Ranking minibinder variants against a probable chorismate pyruvate-lyase

The target is a probable chorismate pyruvate-lyase from the bacterial family Alcaligenaceae.

Target sequence: MIRNHHQSIWTSHPRPAVTSTQKKWLMRPGALTAGLRSFGSLELRVLAEFASGLTPDESTGLLRHVRSPIWVREVAMSINGLDCVVARSVTPLIASHGIWQGIRKLQSRPLADILYQDRSIVRSAFEVCQINRQMPIYATCHRVLKKACSYDKLLARRSVFWRQNTPLLVAECFLPSFWQIAG

Starting minibinder, 63 residues: DKEAILQWLESVFGSEGRRIFNGIVPYYQKKGKTLTEIAFILAALLQDPELLEKVVEEAEKAQ

Backbone model:
């Protein structure tokens, strides 16, 4: 039996052990930034924008071959000066010069500014997981956080936005400070 | 653009990504290929490492 060398840990249902508050936020419809603003002053900062090869973790969501060329945008979202969410968006590199070129022009503006103004964009169902070291968003979270070992229970969600059959994969990881606020 | 292609190749191959870039991009540009076409060629070559190395060697010889 050839073992599947990569199985996605992303699932369509939160684990039973998550709290009701955690489930609410992992599965919250619409723009996450709209929900975050209810807690205070939201700031978004761009952590990085770069081209890269597609990882095995994200290939299962983007439905492209591993190592395919992608464009990456990584941001941190802070509420009242506390980093609460890290987001990572990924699209085929060619798409970032075409149908998804808006993500290159956002600067500090939220991705929602382009996603919810175009009614032709369709969003997949959310998948959720507890992130691990094999996932690109884990490294992004680590660069924002200083105490890596206490953060092994970081919860994230992801979905794919489709525009003219072209995917934009978005993953959002809730940092510990967020749960102190929400919860 | 050229910068994004180099970033991509370096993410996949580390320091060898620059060697691949420096060999293949000008080689195919001389043959009239656009950067978009070269990116597609590179994506296809990534699936066959032996062919990729042969093409890089041929491109380096053609300098």
């Amino acid at each position: 039996m050839i073992r599947n060398h990569h199985q996605s840990i992303w699932t369509s249902h939160p684990r039973p052990a998550v709290t009701s508050t955690q489930k609410k936020w992992l599965m919250r419809p619409g723009a996450l930034t709209a929900g975050l603003r209810s807690f205070g002053s939201l700031e978004l900062r761009v952590l990085a924008e770069f081209a890269s090869g597609l990882t095995p973790d994200e290939s299962t969501g983007l439905l492209r071959h591993v190592r395919s060329p992608i464009w990456v945008r990584e941001v941190a979202m802070s509420i009242n000066g506390l980093d609460c969410v890290v987001a990572r968006s990924v699209t085929p590199l060619i798409a970032s010069h075409g149908i998804w070129q808006g993500i290159r022009k956002l600067q500090s503006r939220p991705l929602a500014d382009i996603l919810y103004q175009d009614r032709s964009i369709v969003r997949s169902a959310f998948e959720v997981c507890q992130i691990n070291r094999q996932m690109p968003i884990y490294a992004t979270c680590h660069r924002v956080l200083k105490k890596a070992c206490s953060y092994d229970k970081l919860l994230a969600r992801r979905s794919v936005f489709w525009r003219q059959n072209t995917p934009l994969l978005v993953a959002e990881c809730f940092l510990p400070s967020f749960w102190q606020i929400a919860g | 653009d050229k910068e994004a292609i180099l970033q991509w190749l370096e993410s996949v191959f580390g320091s060898e990504g620059r060697r691949i870039f420096n060999g293949i991009v000008p080689y195919y540009q001389k043959k009239g290929k656009t950067l978009t076409e070269i990116a597609f060629i590179l994506a296809a070559l990534l699936q066959d490492p032996e062919l990729l190395e042969k093409v890089v060697e041929e491109a380096e010889k053609a300098q």

The target site spans strand residues Phe50 to Gly53, Arg67 to Pro69 and Trp71, loop residues His65 and Val66, and helix residues Leu93, Ile94, His97 and Arg104. The binder faces it with its first and third helices.

Nothing here is measured in a lab: every structure and every change in binding is a model's prediction. Each design is built from, and compared with, the best one so far, called the working design. Mutations always refer to the binder.

1. Asp1Met makes a far better predicted binder. At the binder's N-terminus, aspartate only grazes the target's His97 and Arg104, whereas methionine rests against His97. Binder Ala39 also picks up contact with target Ile94. A flexible, nonpolar chain probably covers the histidine ring better than a short carboxylate does. This becomes the working design.

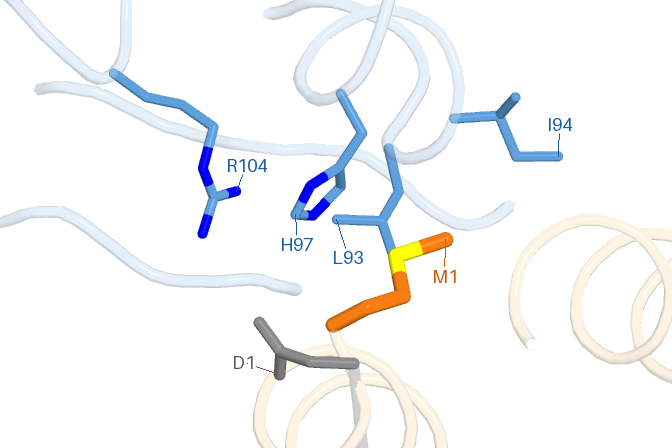
Asp1Met, with the old side chain in gray, the new one in orange, and target residues Leu93, Ile94, His97 and Arg104 in blue. Throughout, dashed lines are the polar contacts of just the one model drawn; the text goes by what most predictions agree on, which may be fewer bonds.

2. With Met1Lys + Gln7Trp + Trp8Leu, computed binding goes down sharply. In the working design, Met1 lies on target His97, while Gln7 and Trp8 hydrogen-bond to the target backbone at Ala51 and Arg67, respectively. The variant cannot be placed reliably, so its contacts are unknown.

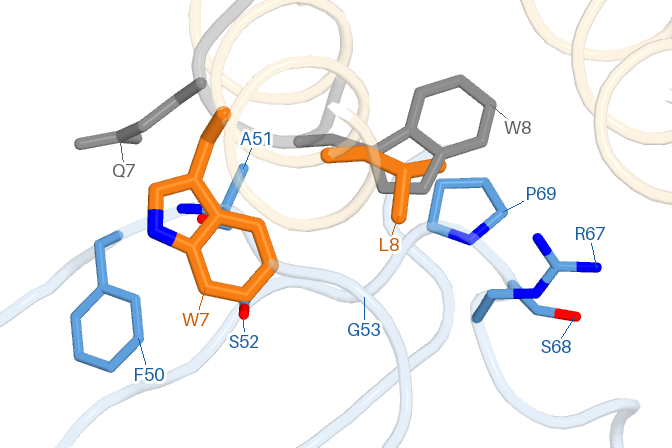
Trp8Leu and Gln7Trp, overlaid on the earlier design's pose, near target Phe50 to Gly53 and Arg67 to Pro69.

3. Ala4Leu + Leu46Gln + Gln47Ser underperforms in silico. Leu4 reaches target Ala51 and Trp71 as well as the Leu93 that alanine touches. Gln46 packs against and hydrogen-bonds to target Arg67, where leucine offers a backbone hydrogen bond, and position 47 stays peripheral. These contacts look richer and do not explain the decline.

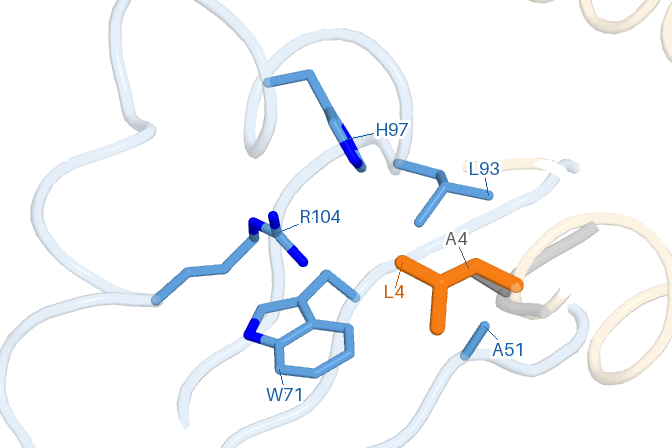
Ala4Leu among target Ala51, Trp71, Leu93, His97 and Arg104.

4. Val12Tyr + Leu46Gln + Gln47Tyr is a much poorer predicted binder. Val12 and Leu46 both meet target Arg67 in the working design, and Gln47 brushes target His65. Two new aromatic rings may crowd this corner, but the model finds no convincing arrangement in which to check that.

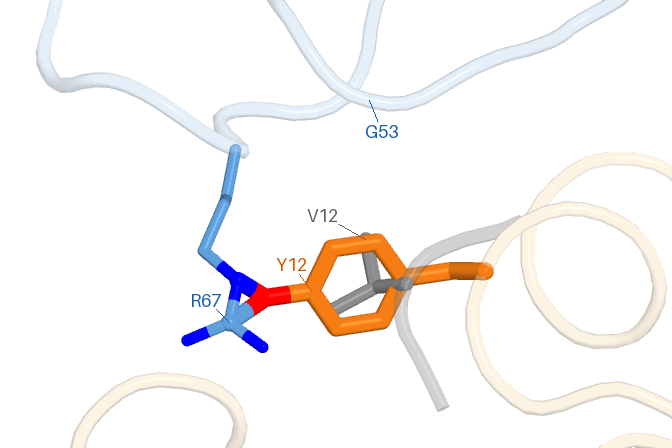
Val12Tyr beside target Gly53 and Arg67.

5. Ala4Leu + Gln7Tyr + Trp8Tyr underperforms by a wide margin in silico. The mutations replace the first helix's contact with target Leu93 and two of its hydrogen-bonding links to the strand backbone. No dependable complex emerges, and the individual effects cannot be separated.

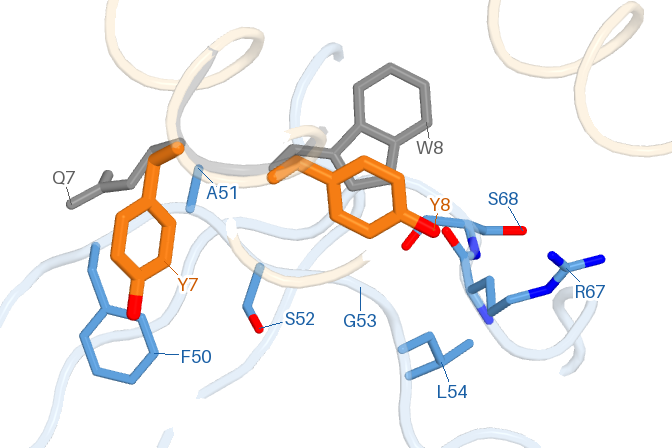
Trp8Tyr and Gln7Tyr, superimposed on the earlier design's pose, near target Phe50 to Leu54, Arg67 and Ser68.

6. With Ala4Asp, computed binding goes up. Alanine touches only Leu93 on the target. Aspartate keeps that contact, fits against Ala51 and Trp71, hydrogen-bonds to His97 and forms a salt bridge with Arg104. The likely advantage is a negative charge beside a positive one, on a side chain compact enough to sit among the nonpolar neighbors. Asp4 joins Met1 in the working design.

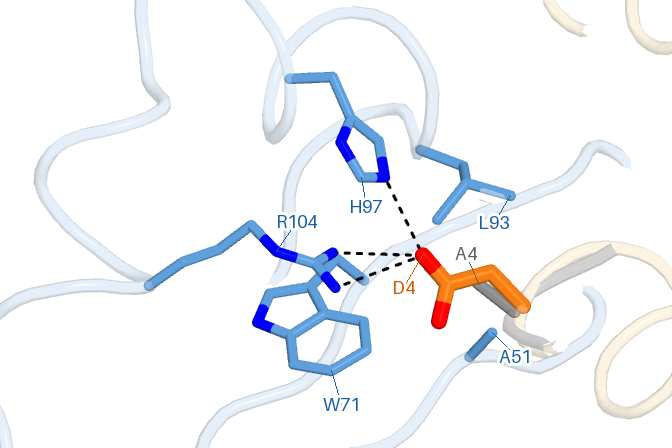
Ala4Asp with target Ala51, Trp71, Leu93, His97 and Arg104.

7. Ile5Glu + Ala39Phe + Leu46Phe gives a far poorer predicted binder. The original residues sit by the target's Leu93, Ile94 and Arg67, respectively, Ile5 only loosely. A charge near leucine or the bulk of two rings could be responsible, though the variant's placement is too uncertain to tell.

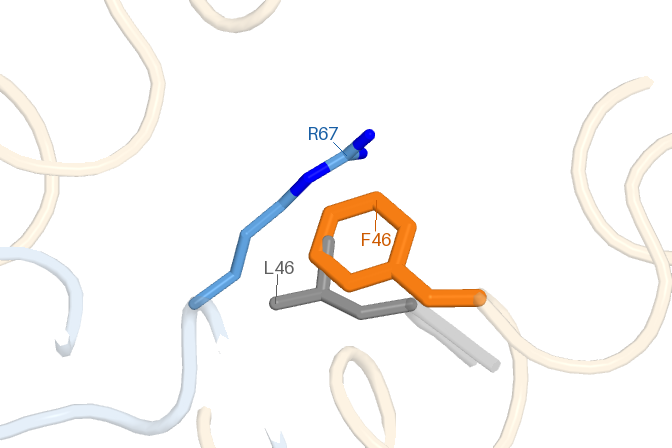
Leu46Phe, laid over the earlier design's pose, next to target Arg67.

8. Trp8Tyr sends computed binding steeply down. Like tryptophan, tyrosine lies against target Ser52, Ser68 and Pro69 and hydrogen-bonds to the Arg67 backbone. It even adds target Gly53, although binder Asp4 loses touch with target Ala51. Such modest changes hardly explain so large a drop; perhaps the broader indole fills the space between the strands more closely.

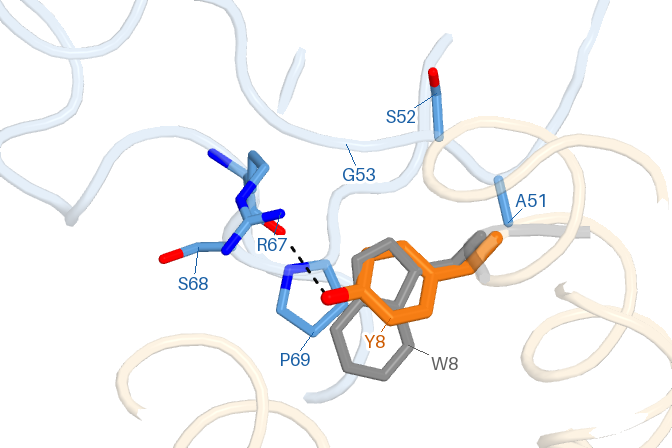
Trp8Tyr with target Ala51 to Gly53 and Arg67 to Pro69.

9. Trp8Leu underperforms heavily in silico. Leucine retains target Ser52 and Pro69 but loses Ser68, and its side chain cannot hydrogen-bond to the Arg67 backbone. Binder Thr36 and Leu46 lose packing too, and new hydrogen bonds from binder Ser11 and Gln47 do not compensate. Taken with the tyrosine result, this suggests that position 8 depends on tryptophan's size and shape, possibly along with its hydrogen bond.

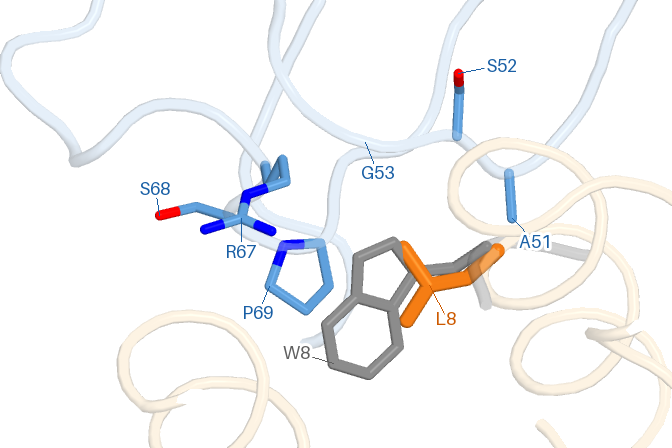
Trp8Leu with target Ala51 to Gly53 and Arg67 to Pro69.

10. Asp4Asn + Ile5Val + Ala39Ile is a poorer predicted binder. Asparagine packs as aspartate does, but gives up the bond to target His97 and replaces the Arg104 salt bridge with a hydrogen bond. Positions 5 and 39 keep their partners, while binder Ala43 loses target Pro69. The missing charge is a plausible cause, though it is not tested alone here.

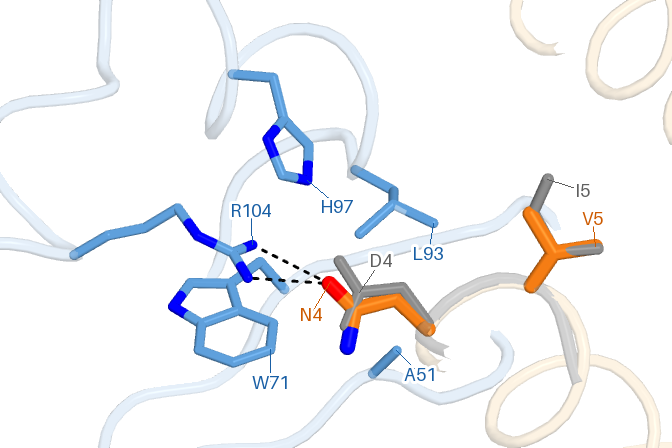
Asp4Asn and Ile5Val near target Ala51, Trp71, Leu93, His97 and Arg104.

11. For Met1Tyr + Ser11Tyr + Phe13Tyr, computed binding goes down. Tyr1 still leans on target His97, and Tyr13 makes no lasting contact. Tyr11 touches target Gly53 but lacks serine's hydrogen bond to that backbone and its packing against Ser52. Binder Thr36 also leaves target Ile94. Any of these losses may contribute.

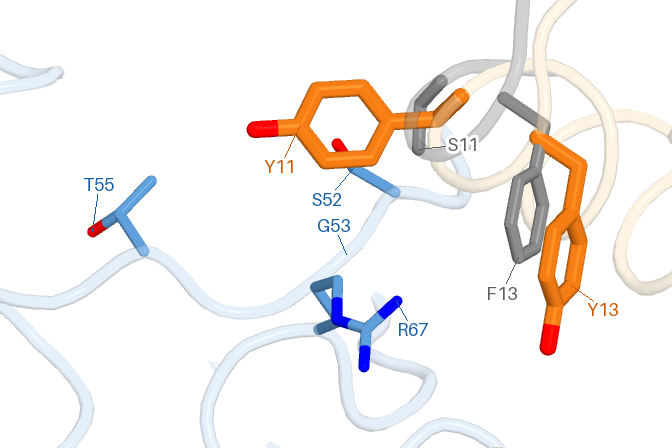
Ser11Tyr and Phe13Tyr beside target Ser52, Gly53, Thr55 and Arg67.

12. Asp4Met yields a much poorer predicted binder. Methionine touches the target's Ala51, Trp71, Leu93 and His97, yet makes neither the hydrogen bond to His97 nor the salt bridge with Arg104. Because the packing survives, this single mutation points to aspartate's polar interactions as its main contribution.

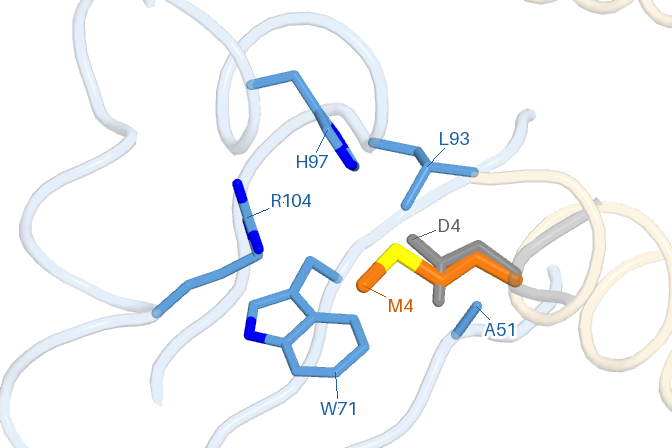
Asp4Met among target Ala51, Trp71, Leu93, His97 and Arg104.

13. Ala39Leu + Ala43Glu + Leu46Val outperforms the working design in silico. Where alanine meets only target Ile94, Leu39 spans the nonpolar patch of Pro69, Leu93 and Ile94. Glu43 and Val46 maintain the contacts with target Pro69 and Arg67, and binder Gln47 gains a hydrogen bond to the backbone of target Val66. Fuller coverage of the patch may help, but the credit belongs to the set, and all three mutations are carried forward.

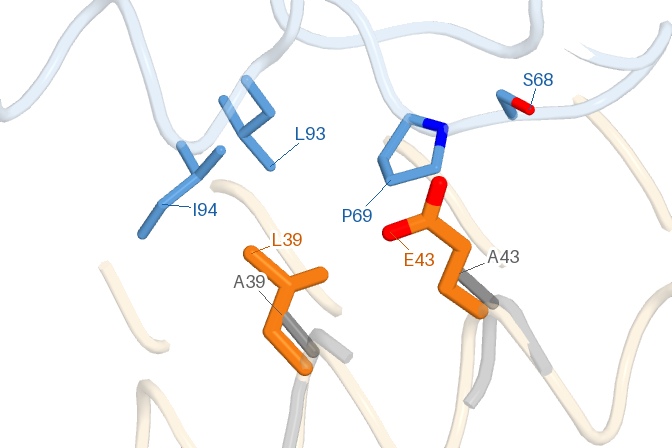
Ala39Leu and Ala43Glu with target Ser68, Pro69, Leu93 and Ile94.

14. Phe40Tyr leaves computed binding about level. Either ring only skims target Ile94, so the added hydroxyl seems to have little to act on. The working design keeps Phe40.

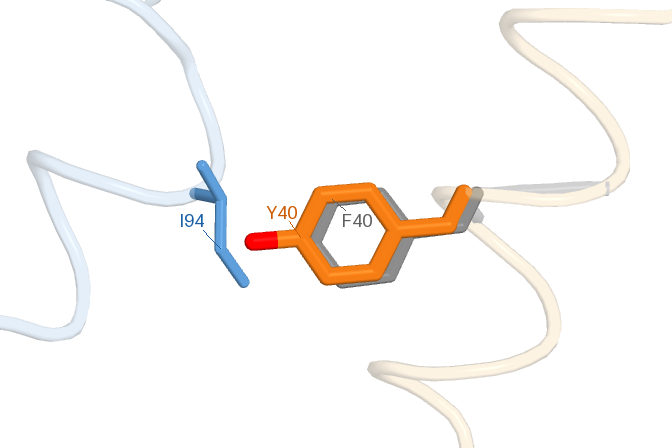
Phe40Tyr next to target Ile94.

15. With Leu39Trp, computed binding goes down. Tryptophan covers the same target patch and extends to His97, and binder Ser11 gains a hydrogen bond to target Ser52. However, binder Asp4 loses contact with target Trp71. The large ring may disturb the neighboring fit by more than its extra reach is worth.

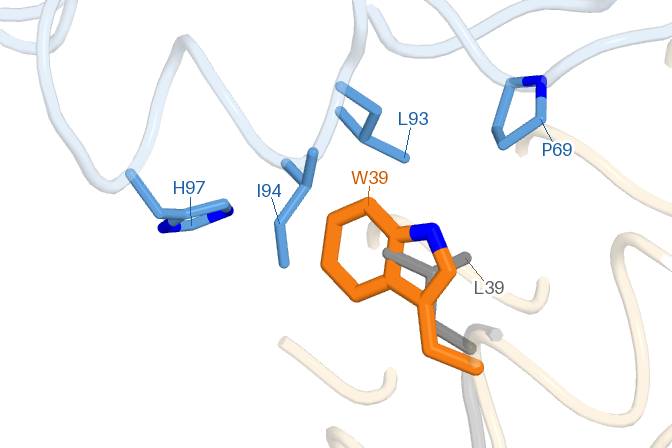
Leu39Trp with target Pro69, Leu93, Ile94 and His97.

16. Glu43Leu underperforms in silico. The side chain's contact moves from target Pro69 to Ser68, and binder Gln47 loses both its packing against target His65 and its bond to the Val66 backbone. Glutamate has no salt bridge here, so its value may lie in keeping this end of the third helix aligned with the target loop.

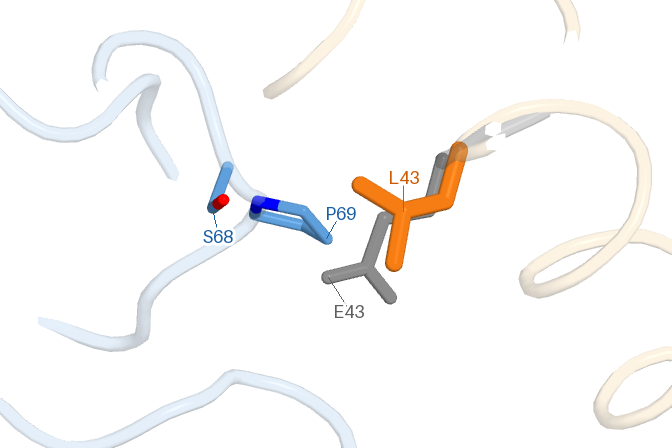
Glu43Leu beside target Ser68 and Pro69.

17. Asp4Trp + Val12Asp + Glu43Asp is a far poorer predicted binder. The set removes the charged partner of target Arg104, replaces a nonpolar contact with Arg67 and shortens the side chain at Pro69. Losing Asp4 probably matters, as in design 12, but the model settles on no trustworthy binding mode.

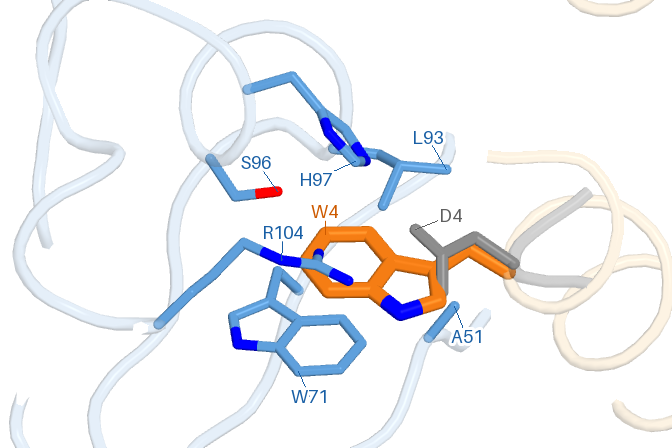
Asp4Trp, placed on the earlier design's pose, near target Ala51, Trp71, Leu93, His97 and Arg104.

18. Gln7Phe performs about the same in silico. Glutamine lies against target Phe50 and Ala51 and hydrogen-bonds to the Ala51 backbone, while phenylalanine scarcely reaches Ala51. Those contacts appear dispensable, a reminder that a modelled hydrogen bond need not contribute much. Gln7 stays.

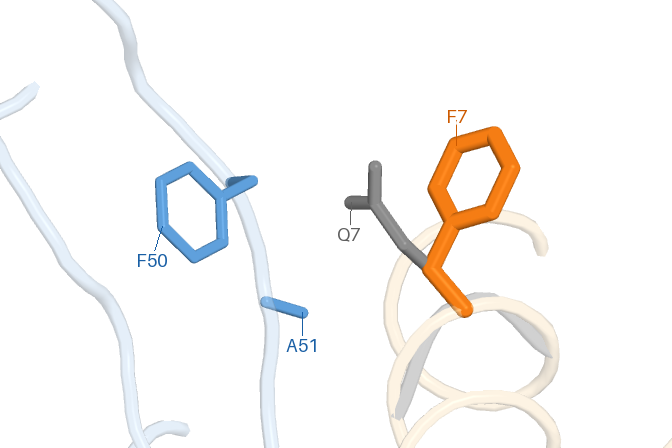
Gln7Phe beside target Phe50 and Ala51.

The best overall is design 13, a far better predicted binder than the start, with a confidently modelled interface. It carries Asp1Met + Ala4Asp + Ala39Leu + Ala43Glu + Leu46Val.

Final sequence: MKEDILQWLESVFGSEGRRIFNGIVPYYQKKGKTLTEILFILEALVQDPELLEKVVEEAEKAQ

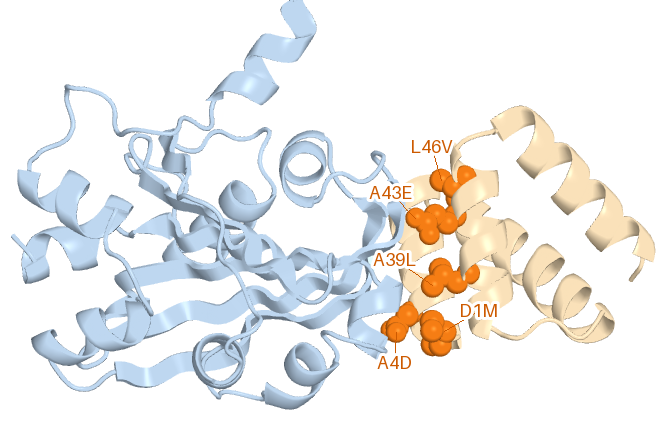
The whole final complex, with the target in pale blue, the binder in pale orange and side chains that differ from the start as orange spheres.

What does this target want from a binder? On the first helix, the predictions favor tryptophan at position 8, lying across target Ser52, Ser68 and Pro69, and aspartate at position 4, paired with target His97 and Arg104. Just before that helix, methionine at position 1 is strongly preferred to aspartate. The compact Ser11 and Val12 complete this face of the binder, though neither is tested alone.

On the third helix, the predictions favor a medium-sized nonpolar residue, leucine, at position 39 over target Pro69, Leu93 and Ile94. It comes with binder Glu43 and Val46, while Gln47 reaches target His65, Val66 and Arg67. Binder positions 7 and 40 tolerate the single swaps tried.

The changes to avoid, according to the model, are shrinking Trp8, trading the charge of Asp4 for nonpolar bulk, enlarging Leu39 to tryptophan and replacing Glu43 with leucine. At this site, matching shape and charge appears to matter more than touching additional residues.